Reshaping a helical minibinder against an archaeal Panacea domain

The target, an antitoxin SocA-like Panacea domain-containing protein from Archaea, possibly one domain of a longer chain: MGKLLPFMKFLGKEAGFRFDIEKFEHRLMLQKYVFISKFLGLNLGYLYSMYLRGPYSPALADDYYTFADSYSLYKGDYAKELRGFDTRKFLKVIEGKDAKWLEIAATILSVYDRYRKKFYGDELIEKVISTSCDIKSATDVKKIHRVFEELKSVELIVV

The starting design, a minibinder of 63 residues: SIMELFKQLEDIAEMIDFASFKKKKASESGSEEAKKEYNEAKQRIKDLIEEFIETLEEVIKAL

Modelled complex:
Amino acid sequence: MGKLLPFMKFLGKEAGFRFDIEKFEHRLMLQKYVFISKFLGLNLGYLYSMYLRGPYSPALADDYYTFADSYSLYKGDYAKELRGFDTRKFLKVIEGKDAKWLEIAATILSVYDRYRKKFYGDELIEKVISTSCDIKSATDVKKIHRVFEELKSVELIVV
Amino acid sequence: SIMELFKQLEDIAEMIDFASFKKKKASESGSEEAKKEYNEAKQRIKDLIEEFIETLEEVIKAL
Repeated sequence: MGKLLPFMKFLGKEAGFRFDIEKFEHRLMLQKYVFISKFLGLNLGYLYSMYLRGPYSPALADDYYTFADSYSLYKGDYAKELRGFDTRKFLKVIEGKDAKWLEIAATILSVYDRYRKKFYGDELIEKVISTSCDIKSATDVKKIHRVFEELKSVELIVV
Repeated sequence: SIMELFKQLEDIAEMIDFASFKKKKASESGSEEAKKEYNEAKQRIKDLIEEFIETLEEVIKAL
């Protein structure tokens, strides 16, 4: 809760993502950025449910609407506030990625997080891809495989 | 497809949240600009509903 504004400042300064409440794409991308940050040591405390555009938190939406006029006025030391967050790996993960990639990646990560306690090795891979394809049934399976391999290459998914 | 219809409904719901935010800002400021933005958000919802109806008609035609 208190770390959303520091995180948004970090996104603006270091990822070039200057959140614009007017843009649907930005509202979706922020949802995915906050979800992904949980896997990199930053838990902002938002509860997520699986929606058709991937994991989504209504509580995060309430907060970014509440802070819409003030998030750019944050003057704190975000590096201090975000201590423990792997910012370098986060930036590597999201570099050059659009909202659709983030949607697919967040979906895969949600499935992986649920399944990694139950399966491992090739079976874990198969279960994650299969369930992700079922959830993202309109998405080309080849794209789901590509995003999965990208998440492995940056070690967000460890098999 | 039916999944496309559900995705469009999800988008409509998200735009309703945005329009509610614009309504609140129009009430707080009272400015003509804020009222115009609220009306534009409402119009966007109507446009999304029209797109949903078109998709539904295409699904029915394909049956």

The site on the target was made up of F24, R27, L28, Y65, T66, A68 and D69 in helices, and I21, E22, Y51, L52, R53, Y56, S137 and A138 in loops. It offered aromatic and aliphatic surface interspersed with charges of both signs. The starting design could not be placed on the target with confidence.

Every structure and outcome here came from computer prediction, and none from an assay. Each mutant was built on the best design so far, called the template, and compared with it. All substitutions were in the binder.

1. The predicted outcome of M15->H for engagement of the target was an improvement. With methionine at this position in the first helix, the binder had no dependable placement. With histidine it settled onto the site, and H15 lay against the target's F24. A flat imidazole ring may suit the phenylalanine better than a flexible methionine chain, although there was no reliable earlier complex to compare it with. This mutant became the template.

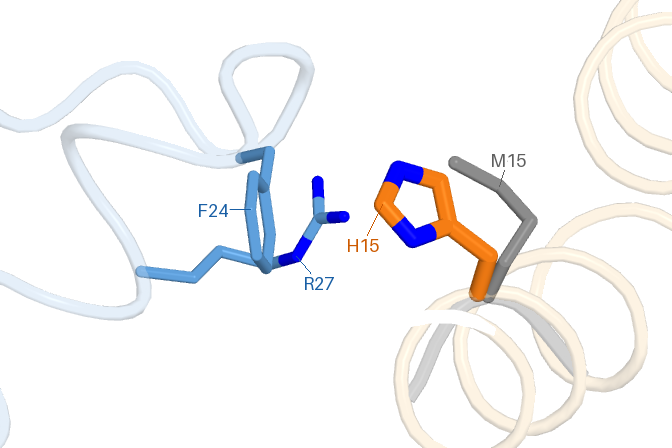
M15->H near the target's F24 and R27, with the old side chain in gray, the new one in orange and target residues in blue. Throughout, dashed lines are the polar contacts of just the one model drawn; some don't hold up in repeat predictions, and the text doesn't count them.

2. F6->M + F21->Y had little predicted consequence for complex formation. Both positions were in the first helix. Residue 6 only grazed the target's L52, whether it was phenylalanine or methionine. The binder's F21 rested on the target's I21, Y65 and A68, and tyrosine kept the same partners. That was consistent with the ring providing the contact and the added hydroxyl being tolerated. The template was unchanged.

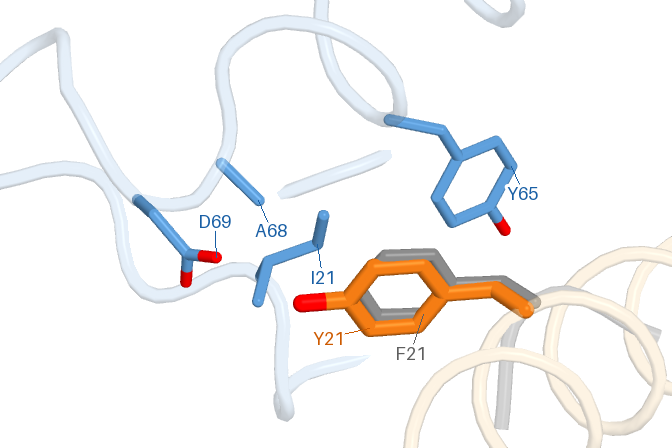
F21->Y beside the target's I21, Y65, A68 and D69.

3. The E10->Q + F18->L mutant fell far short of the template in predicted binding. In the template's first helix, E10 lay against the target's Y51 and L52 and hydrogen-bonded to the backbone of L52 and R53. Two turns along, F18 leaned on the target's E22, R27 and Y65. The mutant could no longer be positioned reliably. Glutamine removed a charge well suited to backbone NH groups, and leucine removed a broad ring, but this pair alone could not show which mattered. Neither was kept.

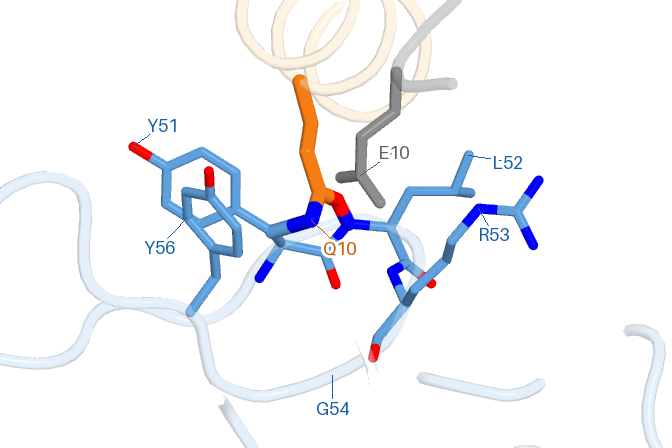
E10->Q beside the target's loop residues Y51, L52, R53, G54 and Y56.

4. The F18->S + K22->H mutant lost a great deal of predicted affinity and had no convincing placement on the target. Serine was much too small to cover the surface that F18 had occupied on the target's E22, R27 and Y65. One turn further on, the binder's K22 had formed a salt bridge with the target's E22, which a shorter and mostly neutral histidine would struggle to reproduce. Either change could have been responsible, and both were discarded.

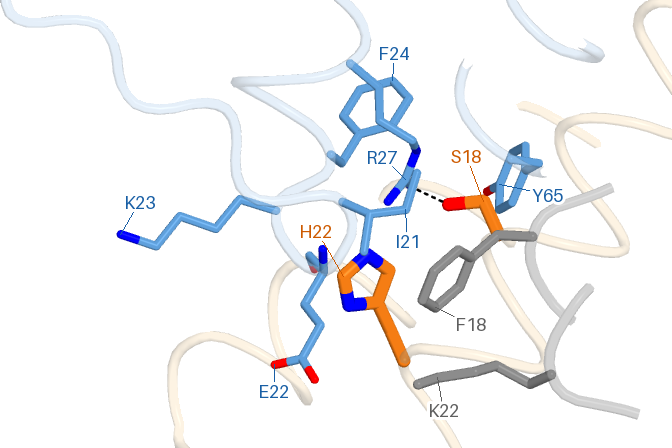
F18->S + K22->H, with target residues including E22, F24, R27 and Y65.

5. Following K24->R, the binder was predicted to bind about as strongly as before. Its K24, in the first helix, had made no lasting contact with the target. Arginine reached the backbone of the target's Y65 and formed a hydrogen bond, while the binder's M3 also came to rest on the target's L52. These additions brought no clear benefit, perhaps because an exposed hydrogen bond largely replaces one to water. The template stayed as it was.

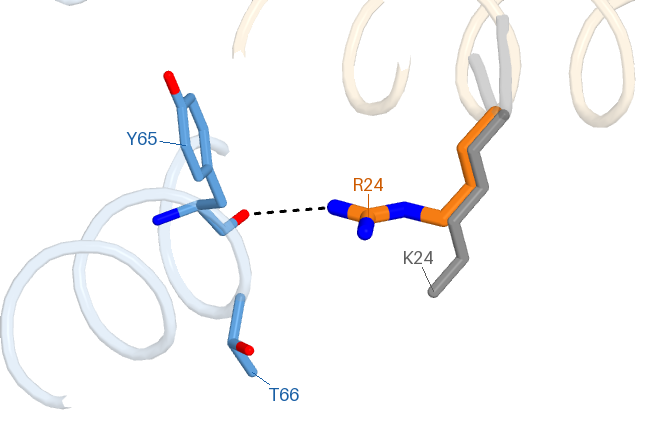
K24->R near the target's Y65 and T66.

6. For F18->L on its own, the computed outcome was a large loss. The template's contacts from F18 to the target's E22, R27 and Y65 gave way to a complex that could not be modelled with confidence. This substitution was therefore enough to explain the result of mutant 3, leaving the effect of E10->Q unknown. Leucine is hydrophobic too, so the site seemed to need something more specific, probably a flat ring that could span a tyrosine and the long side chains of charged residues. F18 was retained.

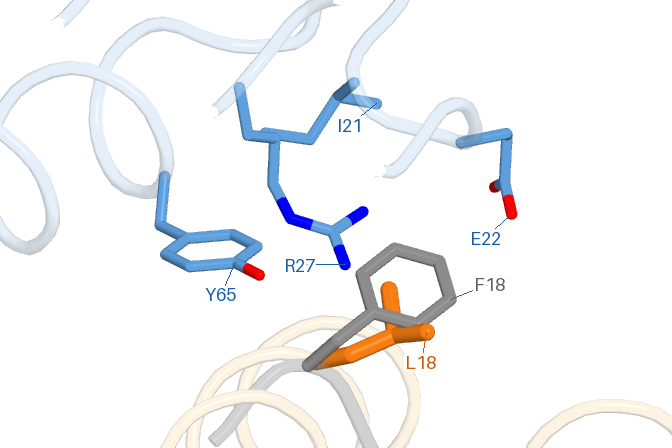
F18->L facing the target's I21, E22, R27 and Y65.

7. K7->I + K25->R brought a large predicted gain in complex formation. Near the start of the first helix, K7 had touched the target's R53 while holding its positive charge close to both R53 and K100. Isoleucine removed that like-charge pairing and nestled against the target's L52 as well as R53. Toward the other end of the helix, arginine preserved the salt bridge that K25 had made with the target's D69. Trading repulsion for nonpolar contact was the more obvious explanation, but arginine may also have paired better with the aspartate, and the two were not tested separately. Both entered the template.

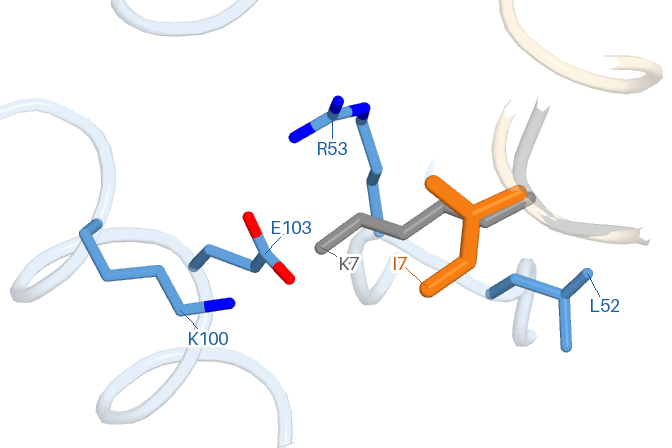
K7->I among the target's L52, R53, K100 and E103.

8. In predicted binding, the E14->L + I49->V mutant outperformed the template. E14, in the middle of the first helix, had lain against the target's F24 and formed a salt bridge with its R27. Leucine gave up the salt bridge, kept F24 and added the target's Y56. A nonpolar side chain plausibly suited these aromatic neighbours well enough to outweigh the lost charge pair. Residue 49, in the second helix, had no persistent target contact before or after, although an indirect effect could not be excluded. Both substitutions were carried forward.

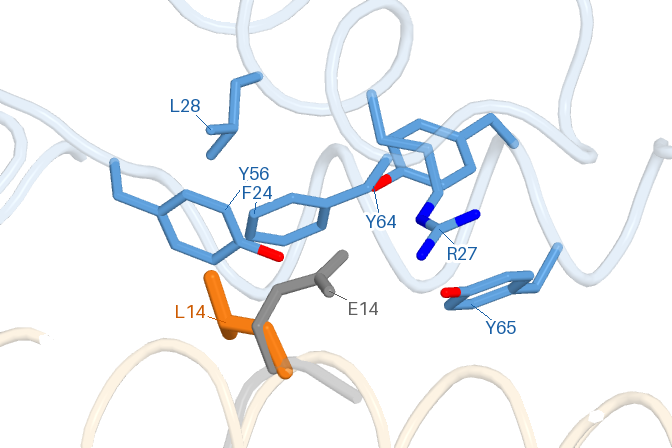
E14->L, with target residues including F24, R27, L28 and Y56.

9. With E10->Y + L14->M + D17->P + R25->W, predicted affinity dropped sharply, and no trustworthy complex emerged. Tyrosine replaced the carboxylate that had bonded to the target's backbone at L52 and R53. Methionine altered the side chain touching the target's F24 and Y56, and tryptophan could not form the salt bridge to its D69. D17 had only brushed the target's Y65, but a proline there risked kinking the binding helix. With so many plausible causes, no single one could be blamed, and the template was kept.

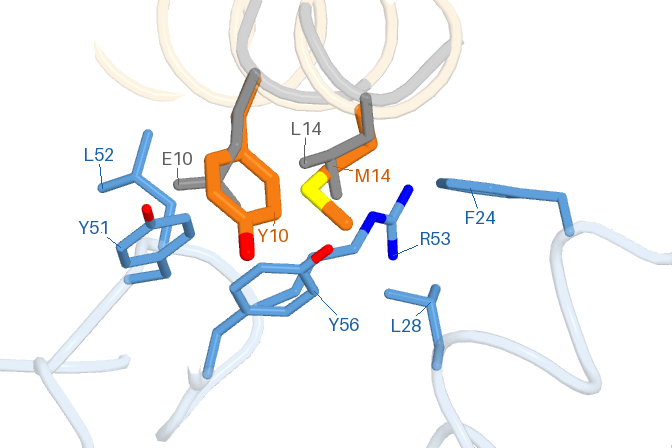
L14->M + E10->Y laid onto the earlier design's pose, with target residues including F24, Y51, L52, R53 and Y56.

10. Following D17->T + R25->K, the binder was expected to bind far more weakly, and its position on the target became uncertain. The old contacts did not readily explain this. D17 had made only a glancing contact with the target's Y65, and lysine at 25 had paired with the target's D69 in earlier templates, just as arginine did now. Threonine may have disturbed the helix, or arginine may have mattered more than the shared salt bridge suggested. Neither substitution was adopted.

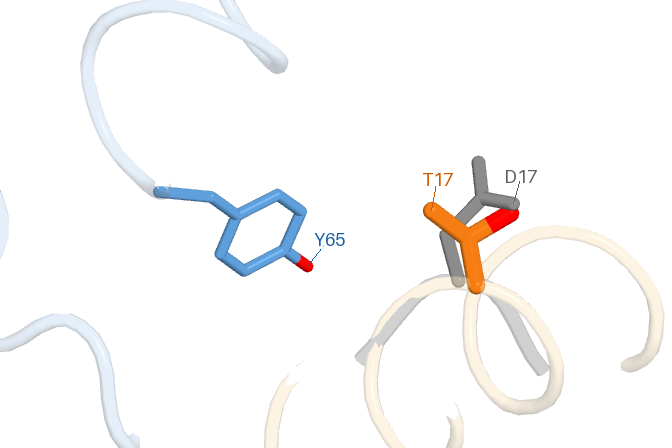
D17->T laid onto the earlier design's pose, next to the target's Y65.

11. The predicted outcome of I7->N + E10->Q + F18->Y + R25->V was a severe loss, with no reliable placement left. Asparagine put a polar group where I7 had met the target's L52, glutamine neutralized the hydrogen-bonding E10, and valine removed the charge facing the target's D69. F18 had rested on the target's E22, R27 and Y65, with a backbone hydrogen bond to Y65 in this template as well. Tyrosine kept the ring, but amid the other changes its own suitability could not be judged. All four were dropped.

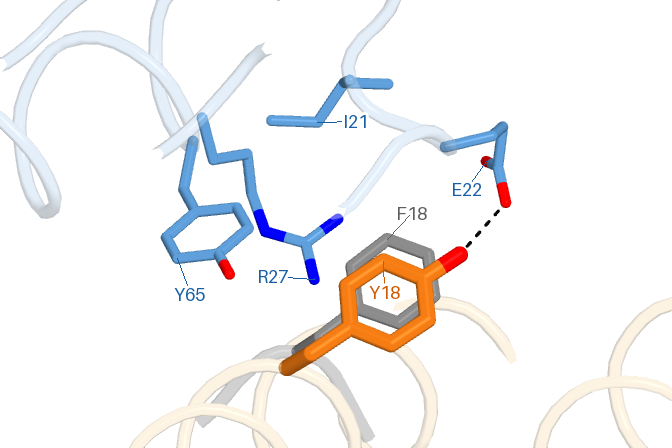
F18->Y next to the target's I21, E22, R27 and Y65.

12. F6->M + K24->R made no appreciable difference to predicted complex formation. Methionine sat more fully against the target's L52 than F6 had, and the binder's R24 skimmed the target's Y65, where lysine had made no regular contact. Together with mutants 2 and 5, this suggested that both positions lay at the rim of the interface, where a little extra contact counted for little. The template did not change.

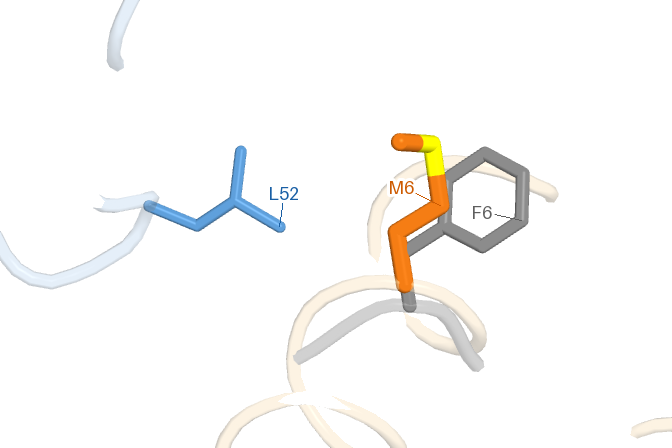
F6->M beside the target's L52.

13. The F18->M mutant underperformed the template by a wide margin in predicted binding. F18 had supplied the contacts with the target's E22, R27 and Y65, along with the backbone hydrogen bond to Y65, and with methionine the binder had no well-defined position. Methionine is longer and more adaptable than leucine, yet it also failed as a lone replacement. This strengthened the inference that the site favored the size and shape of the aromatic ring. F18 stayed.

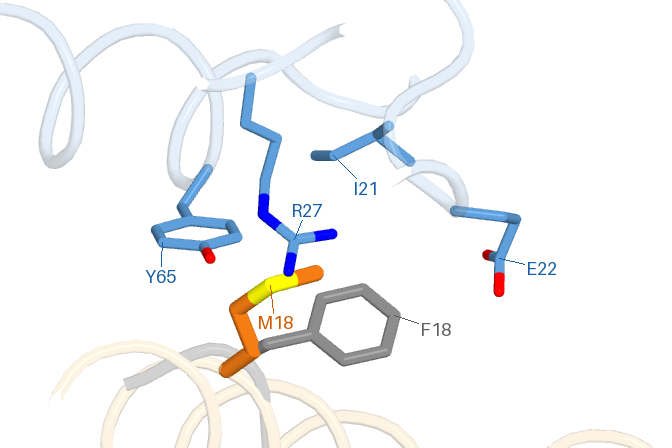
F18->M laid onto the earlier design's pose, facing the target's I21, E22, R27 and Y65.

14. The F21->Y + K24->R + E33->K + K46->I mutant gained predicted affinity. The binder's Y21 kept the phenylalanine's contacts with the target's I21, Y65 and A68, and its R24 lightly touched the target's Y65 and T66. Positions 33 and 46, in the second helix, made no sustained target contact in either form. The contacts did not account well for the gain, especially as F21->Y and K24->R had each appeared in mutants that merely matched their templates. The combination, or an indirect effect through the second helix, may have helped. All four joined the template.

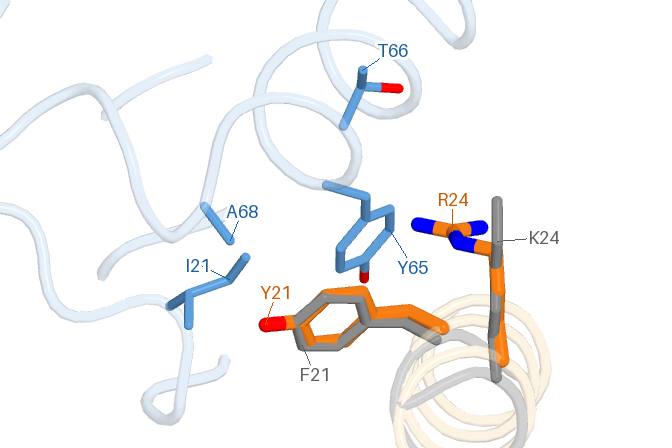
F21->Y + K24->R near the target's I21, Y65, T66 and A68.

15. After N39->E + K42->R, modelled binding was about as strong as before. Both positions were in the second helix, and neither engaged the target consistently with the old or the new side chain. Exchanging polar, helix-compatible residues away from the interface apparently left the binding face undisturbed. The template was retained.

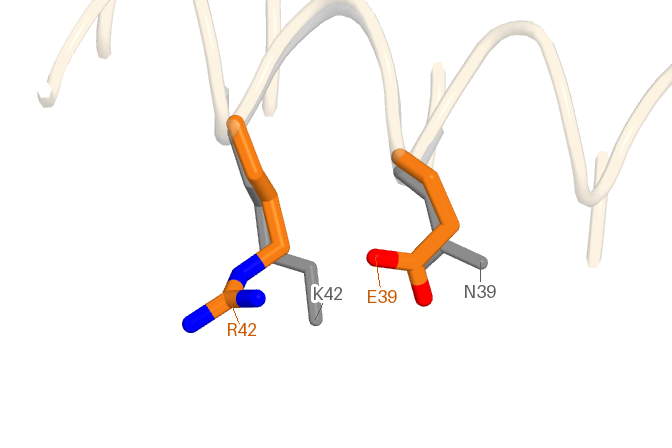
N39->E + K42->R, with no target residue close enough to be drawn.

16. For L14->F + F18->I + K22->H + R25->H, the predicted outcome was a heavy loss, and the binder could not be confidently placed. Phenylalanine added bulk where L14 had fitted against the target's F24 and Y56, while isoleucine removed the ring from its E22, R27 and Y65. The histidines replaced the salt-bridging partners of the target's E22 and D69. Given the earlier results at position 18, losing that ring may have been sufficient, so little could be concluded about the rest. None was kept.

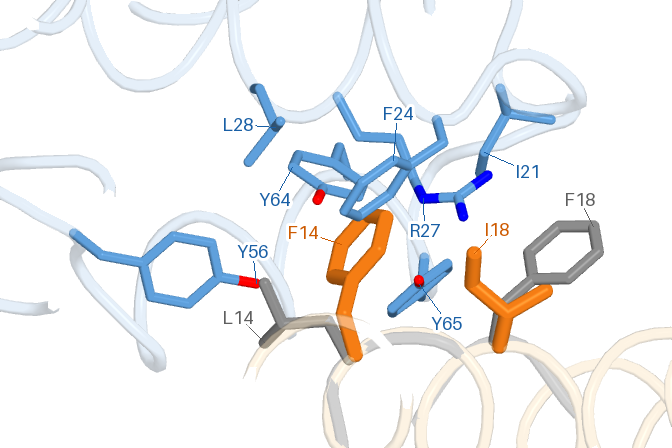
L14->F + F18->I laid onto the earlier design's pose, with target residues including F24, R27, Y56 and Y65.

17. I7->F + E10->K caused a steep predicted decline in complex formation, again leaving the binder's position unresolved. I7 had fitted against the target's L52 and R53, where a phenyl ring may have been too large. E10 had touched the target's Y51 and L52 and bonded to the backbone of L52 and R53. Lysine cannot accept hydrogen bonds through its charged tip, and it would bring a positive charge near R53. The two effects were not separated, and both substitutions were rejected.

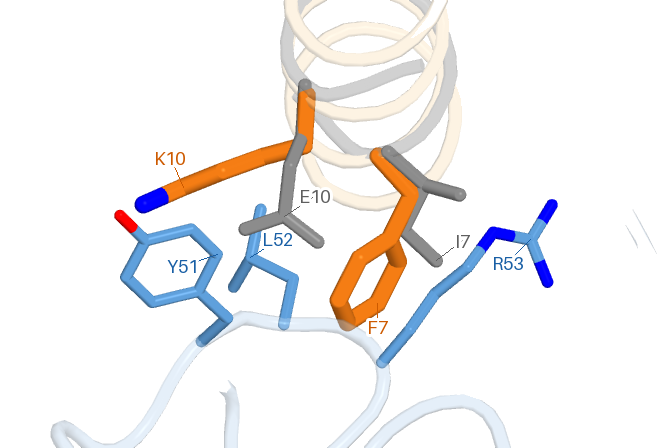
E10->K + I7->F laid onto the earlier design's pose, beside the target's Y51, L52 and R53.

The best design overall was mutant 14: SIMELFIQLEDIALHIDFASYKKRRASESGSEKAKKEYNEAKQRIIDLVEEFIETLEEVIKAL

It carried K7->I + E14->L + M15->H + F21->Y + K24->R + K25->R + E33->K + K46->I + I49->V. Its predicted binding was far better than that of the starting design, and its interface was modelled with confidence.

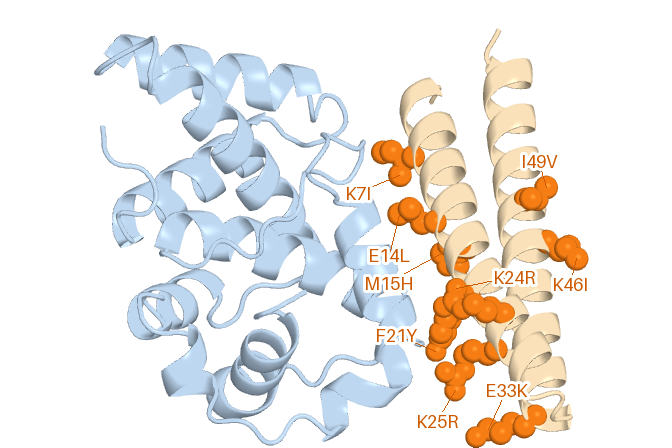
The whole final complex, with the target in pale blue, the binder in pale orange and the side chains that differ from the start as orange spheres.

For this target, the predictions favored one helical face running from binder position 7 to 25, with a hydrophobic centre. The clearest requirement was phenylalanine at 18, against the target's E22, R27 and Y65, since neither leucine nor methionine could stand in for it. Around it, the models favored histidine at 15 on the target's F24, leucine at 14 on its F24 and Y56, and either phenylalanine or tyrosine at 21 on its I21, Y65 and A68.

At one end of that face, the favored design had an aliphatic residue at 7 against the target's L52 and R53, and glutamate at 10 to bond with their backbone. Its D11, which was never varied, touched the target's F24 and formed a salt bridge with R53. At the other end, lysine at 22 and arginine at 25 paired with the target's E22 and D69. Positions 7, 10, 14, 22 and 25 were only changed alongside others, so their preferences were less firmly established.

The predictions argued against losing the ring at 18 and, more tentatively, against positive charge near the target's R53, removing the charges at 10, 22 or 25, and putting proline or threonine at 17. Binder positions 6, 24, 39 and 42 tolerated the replacements tried. The second helix contributed little direct contact, although its E37 remained close to the target's E22, a like-charge pairing whose cost went untested.